Scientist: A glutamate sits among alanines, a tyrosine and a methionine in a helical stretch of our target, an EthD domain-containing protein. The binder facing it is a nanobody.

The target sequence is MIKLTVLYDRPSDVEAFEAYYMANHVPLARKVPGLNDIEVTLFQPGPDGSLPKYHLMAELTFDDPAAMQAALGSEEGKALGADVANFPGTTSSTRLVGVVA

The starting nanobody is EVQLVESGGGLVQPGGSLTLSCAASGFTVSDYASAWYRQAPGKKRELVAGIYSSGSTYYMDSVKGRFTISRDNAKNSVYLQMNSLRAEDTAVYYCATYLRGLFTARIVWGQGTLVTVSS

In silico complex, binder last:
């Protein structure tokens, strides 16, 4: 099983980014053929109120590397990638591909 | 049980105006961020305008100066005033509220209301 992990730094507009991501971006991901699941984690501040290094993590799972390539290259997968341009405020992310042990 | 219900859609001529309403039940709408989205035939759903939990507002460039989002806390409702309507504003309009708390994060959607801008 292949996992694409996307780690978002804290966006400039947290409330608008989260609302958009959950309302529009996640549903677009769920339309992608061959994407098995998307799971979103919203990181919490530390006990002292300190902000975590990353704000939001998305985890997308696929059967294998060929399935991931086909899914992301589909019309729906391209629409998902293009939706990043619609995120409110300034956003940045790190993408990591891994094999689930 | 939480619910959003849109109303106020209809047929309007270019340059006309409409007010869309979104009535919330099962939660206090002013505690959360809400937004209007629209989906034209054959297009992706897109953000139009939003209102933060604080009451501050934001707009997509395509509607700035023409549309106004607002909230009436006494009526537990969100509104979209649409002025100077254009053919490209034709779409199904949806309101959405982001129910975000310490341990919850989910979107509530309405069923949508159709706006048609045509001669």

Colleague: Every structure and binding effect we discuss is computed rather than measured. Numbering runs sequentially along each chain, not by an antibody scheme. Each mutant is compared with the parent sequence, meaning the best design so far.

Scientist: I only have budget for mutants that improve binding. Does Tyr98Phe qualify?

Colleague: It doesn't; predicted binding falls sharply. Tyr98, in the binder's CDR3 loop, hydrogen-bonds to target Glu18 and lies against Glu18, Ala19 and Met22. The mutant has no reliably modelled position on the target. Phenylalanine lacks only the hydroxyl, which suggests that the hydrogen bond matters.

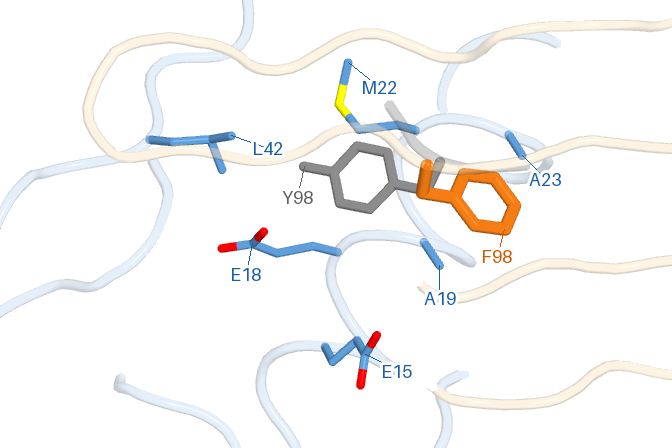
Tyr98Phe, with the old side chain gray, the new one orange and target residues, including Glu18, Ala19 and Met22, blue. Each close-up shows one of several predicted models, with close polar atoms joined by dashes; the text counts only contacts that most of the models share.

Scientist: How does Asp31Ser/Phe103Tyr/Ile107Leu affect the favorability of binding?

Colleague: It goes down in the prediction. In the parent sequence, CDR3's Ile107 rests on target Met22 and Ala23, while binder Asp31 and Phe103 make no lasting contact. The mutant's placement is uncertain, and no single swap can be blamed.

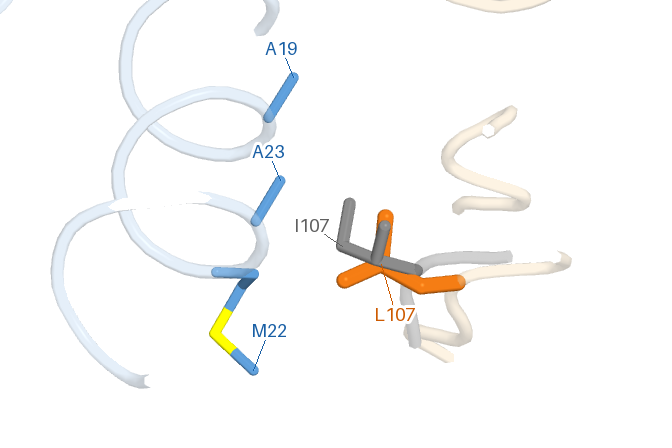
Ile107Leu beside target Ala19, Met22 and Ala23.

Scientist: How does binding shift, if at all, with Tyr52Met/Tyr98Phe/Ile107Gly?

Colleague: Computed binding shifts far downward. Binder Tyr52, in CDR2, normally touches target Glu15 and Ala16. Its ring disappears along with Tyr98's hydroxyl and Ile107's side chain, and no convincing complex emerges. Tyr98Phe is damaging alone, so the other swaps' shares are unclear.

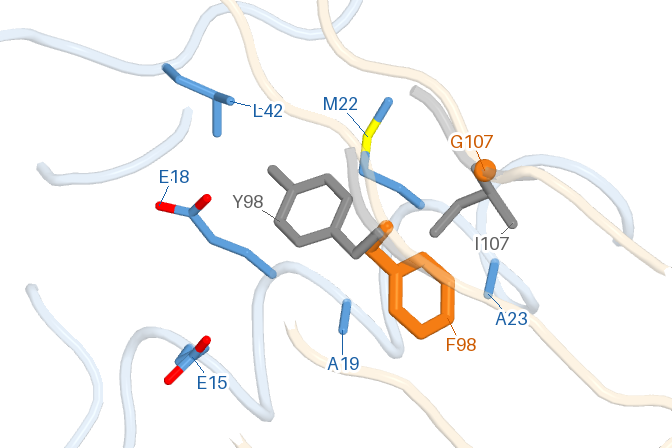
Tyr98Phe and Ile107Gly, overlaid on the parent's pose, near target Glu18, Met22 and Ala23.

Scientist: Would dropping Leu102Arg/Phe103Tyr/Ile107Phe from the panel mean missing a better binder?

Colleague: Yes, keep it; it is predicted to bind far better and becomes the parent sequence. In CDR3, Arg102 keeps leucine's backbone hydrogen bond to target Gln44, Tyr103 gains contact with that glutamine, and Phe107 takes over on target Met22 and Ala23. An aromatic ring plausibly suits that nonpolar patch.

The nanobody also shifts. Its Tyr52 gains target Ala19 and Tyr20, and its Tyr58 reaches Tyr20 too. Meanwhile, binder Tyr37 leaves target Asn24, binder Leu47 leaves Tyr20, and binder Ser53 loses a backbone hydrogen bond to Glu15. The swaps arrive together, so I can't credit any one.

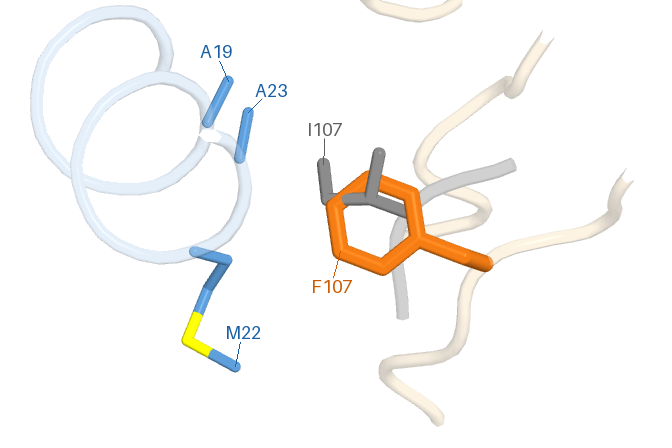
Ile107Phe beside target Ala19, Met22 and Ala23.

Scientist: What do you predict Tyr52Leu/Tyr58Leu/Phe107Trp does to target engagement?

Colleague: Probably much weaker engagement. Binder Tyr52 spans target Ala16, Ala19, Tyr20 and Pro88, whereas leucine reaches only Ala16. Leu58 loses target Tyr20, and Trp107 keeps Ala23 but loses Met22. New backbone hydrogen bonds from binder Ala33 and Ser53 to target Glu15 apparently can't make up for the lost packing.

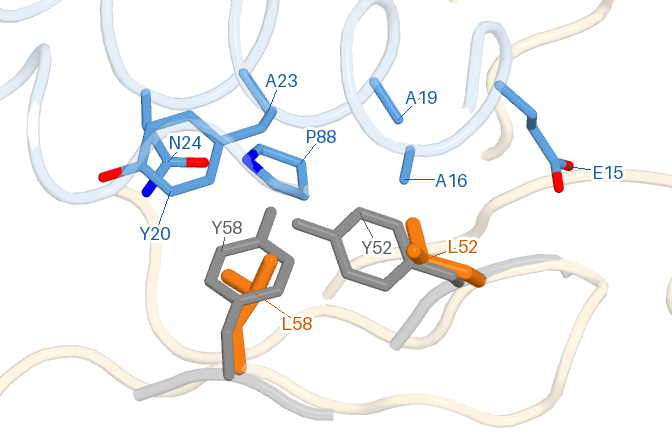
Tyr52Leu and Tyr58Leu near target Ala16, Ala19, Tyr20 and Pro88.

Scientist: Does Tyr58Met qualify for my budget?

Colleague: No; expected binding drops steeply. Tyr58, in CDR2, leans on target Tyr20, and with methionine the nanobody can't be placed with confidence. A flexible chain may be a poor substitute where two aromatic residues meet.

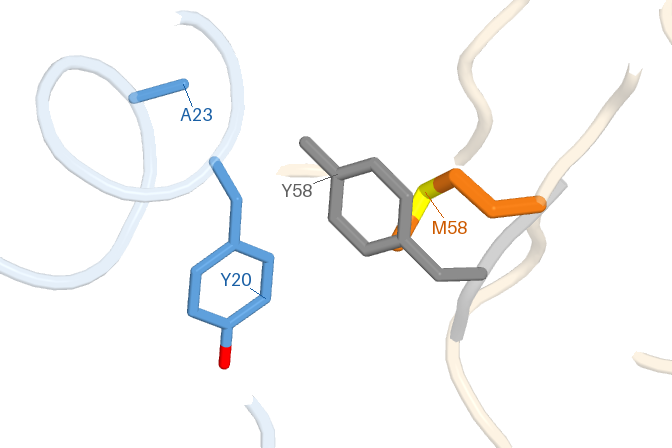
Tyr58Met beside target Tyr20 and Ala23.

Scientist: What happens to the favorability of binding with Tyr98Arg?

Colleague: It is predicted to go down greatly. Arginine could in principle pair with target Glu18, but no dependable bound arrangement appears. I infer that positive charge can't replace tyrosine's combination of a hydrogen bond and a ring against target Ala19 and Met22.

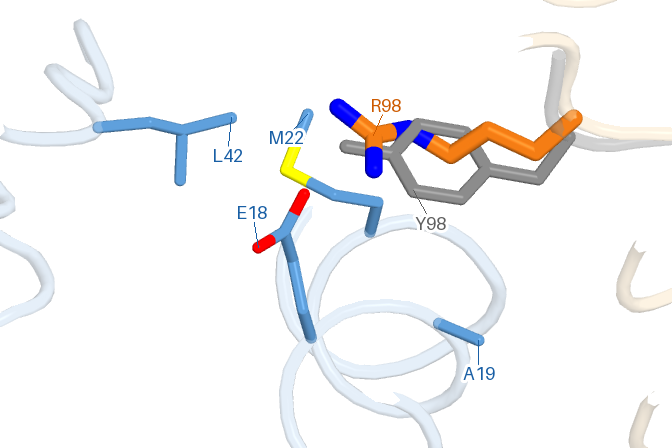
Tyr98Arg, overlaid on the parent's pose, with target Glu18, Ala19, Met22 and Leu42.

Scientist: Can you tell me how binding shifts with Ser53Gly/Tyr98Asp/Arg100His?

Colleague: Modelled binding shifts sharply downward. Binder Ser53 only grazes target Glu15, but Arg100 forms a salt bridge with target Glu18 and touches Leu42. Histidine is mostly neutral, and Asp98 would put negative charge near Glu18. Either could hurt, though the swaps aren't separated and the mutant's geometry is unresolved.

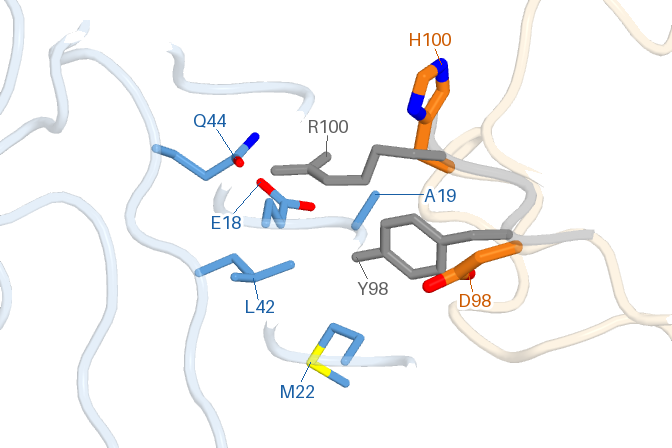
Tyr98Asp and Arg100His, overlaid on the parent's pose, near target Glu18, Met22 and Leu42.

Scientist: If I drop Gly101Glu, do I miss a better binder?

Colleague: Yes; it is expected to bind better, and it joins the parent sequence. Neither glycine nor glutamate at this CDR3 position touches the target consistently, so the contacts don't explain the gain.

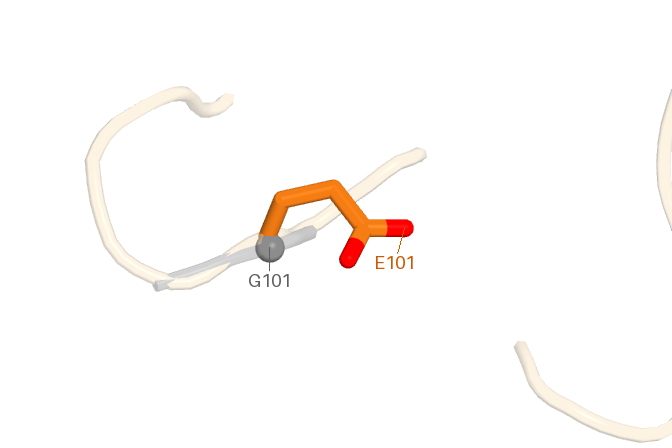
Gly101Glu, with no target residue close enough to draw.

Scientist: Predict the consequence of Ser34Thr/Thr104Val/Arg106Glu for engagement.

Colleague: Weaker engagement is the prediction. These binder positions, one in CDR1 and two in CDR3, have no stable target contact before or after. Framework Leu47 does lose target Ala23, hinting at an indirect effect that I can't assign to one swap.

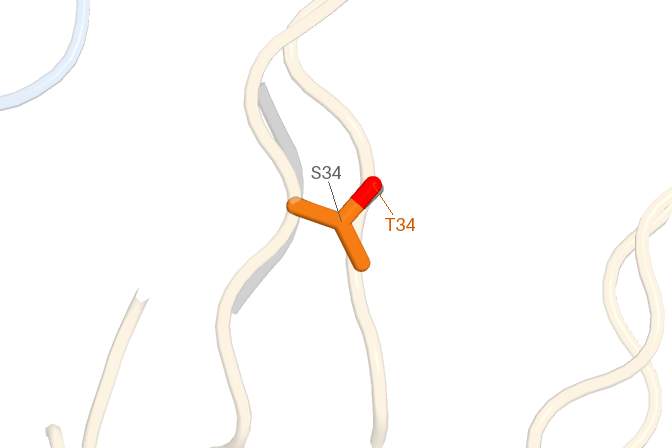
Ser34Thr, with no target residue near enough to show.

Scientist: Does Tyr58Ala earn a place in the budget?

Colleague: It doesn't; computed binding falls a long way. Alanine gives up the ring's contact with target Tyr20, and the nanobody moves. Binder Tyr37 loses its hydrogen bond to the backbone of target Ala23, while binder Lys44 and Arg45 both let go of target Lys31. Tyr58 may therefore help hold the framework in position.

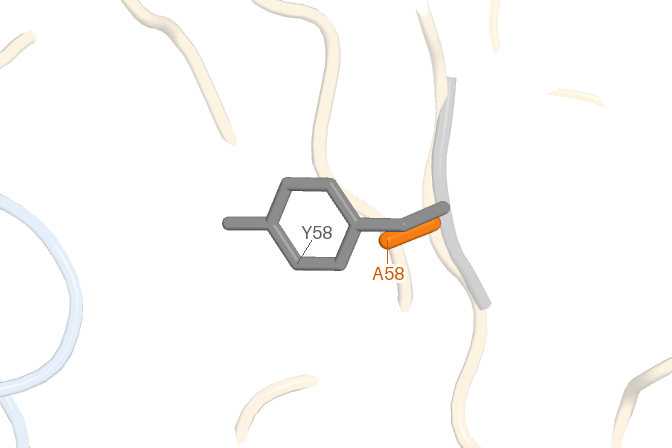
Tyr58Ala, with the old binder overlaid on the new pose and no target residue close enough to draw.

Scientist: How is the favorability of binding affected by Ser53His/Arg100Lys/Arg102Tyr?

Colleague: It drops heavily in the prediction. Binder Ser53 hydrogen-bonds to target Glu15 in the current parent sequence, whereas histidine merely brushes it. Lys100 retains the salt bridge to target Glu18 and contact with Leu42, but no longer packs against Glu18. Tyr102 trades the bond to target Gln44 for packing and a hydrogen bond at target Pro45. Framework Arg45 and Leu47 also lose target Lys31 and Ala23, respectively. Keeping the salt bridge seems insufficient amid these changes.

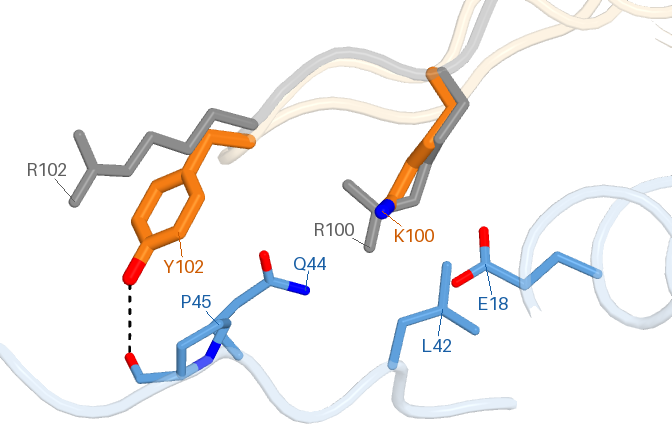
Arg100Lys and Arg102Tyr with target Glu18, Leu42, Gln44 and Pro45.

Scientist: Which way does binding shift, if at all, with Tyr98Asn?

Colleague: Far downward, as modelled. Asparagine can donate a hydrogen bond, but is probably too short to reach target Glu18 while covering Ala19 and Met22 as tyrosine does. There is no trustworthy structure of the complex to confirm that.

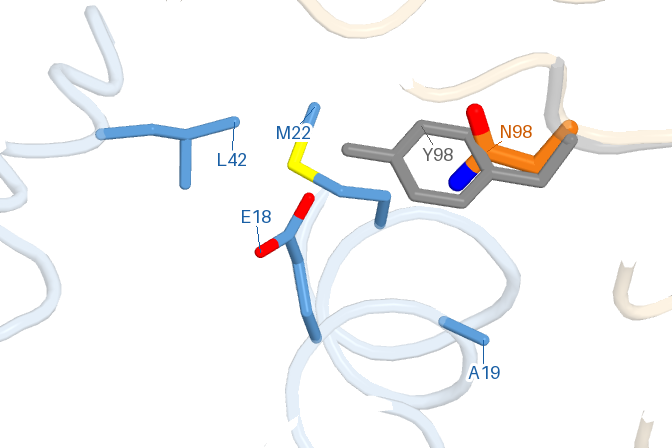
Tyr98Asn, overlaid on the parent's pose, with target Glu18, Ala19, Met22 and Leu42.

Scientist: Would leaving out Tyr58Trp mean missing a better binder?

Colleague: No, drop it; predicted binding declines severely. Tryptophan still meets target Tyr20, but binder Arg45, Tyr52 and Met60 lose target Lys31, Pro88 and Asn24, respectively. The larger ring may preserve its own contact at the expense of the wider fit.

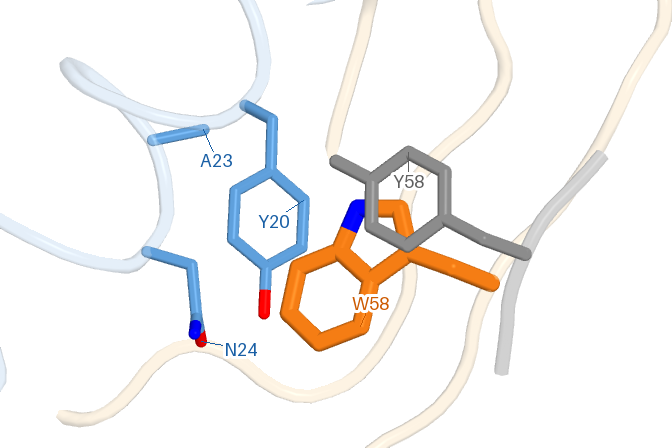
Tyr58Trp beside target Tyr20, Ala23 and Asn24.

Scientist: What is the consequence of Phe107Gly for engagement?

Colleague: Much weaker engagement is expected. Glycine leaves no side chain to cover target Met22 and Ala23, and the nanobody's position becomes uncertain. Lost nonpolar packing is a likely cause, though extra backbone flexibility could contribute.

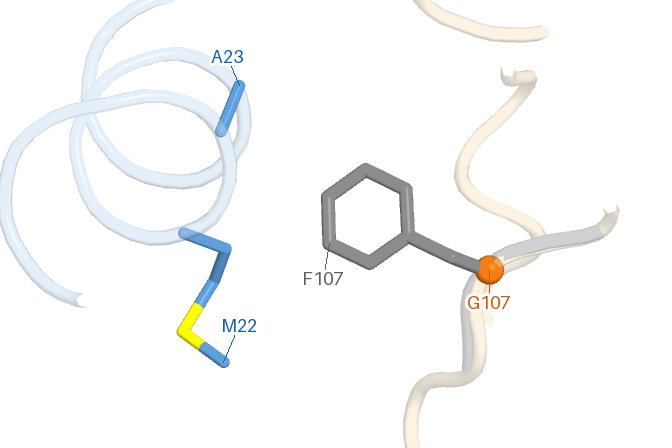
Phe107Gly, overlaid on the parent's pose, beside target Met22 and Ala23.

Scientist: Does Tyr52Ala qualify as an improvement?

Colleague: It doesn't; modelled binding goes down sharply. No clear binding mode is found, plausibly because a methyl group can't span target Ala16, Ala19, Tyr20 and Pro88 as the tyrosine does.

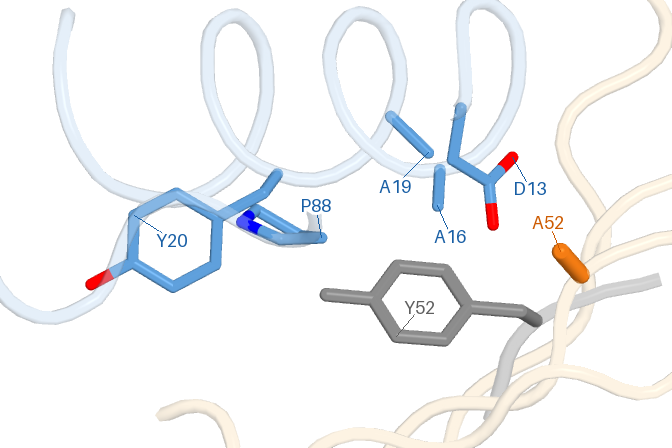
Tyr52Ala near target Ala16, Ala19, Tyr20 and Pro88.

Scientist: Which design comes out best overall?

Colleague: The one carrying Gly101Glu/Leu102Arg/Phe103Tyr/Ile107Phe. It is predicted to bind far better than the start, with a confidently modelled interface.

Its sequence is EVQLVESGGGLVQPGGSLTLSCAASGFTVSDYASAWYRQAPGKKRELVAGIYSSGSTYYMDSVKGRFTISRDNAKNSVYLQMNSLRAEDTAVYYCATYLRERYTARFVWGQGTLVTVSS

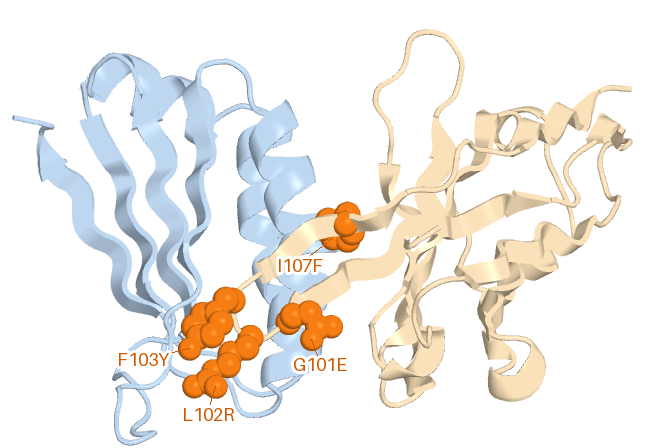
The final complex, with the target pale blue, the binder pale orange and side chains that differ from the start as orange spheres.

Scientist: So what does this target want from a binder?

Colleague: The predictions favor aromatic side chains of the appropriate size along its helical face. Binder Tyr52 covers target Ala16, Ala19, Tyr20 and Pro88, Tyr58 meets target Tyr20, and Phe107 covers target Met22 and Ala23. Binder position 98 appears to need both tyrosine's ring and its hydroxyl, which joins Arg100's positive charge in engaging target Glu18.

Around that core, the favored design has a small polar Ser53 at target Glu15, Arg102's backbone and Tyr103 at target Gln44, and framework contacts with target Ala23, Asn24 and Lys31. Binder Glu101 is favored without an evident contact.

The predictions argue against replacing Tyr98, stripping the rings from binder positions 52 or 107, or making position 58 smaller, more flexible or bulkier.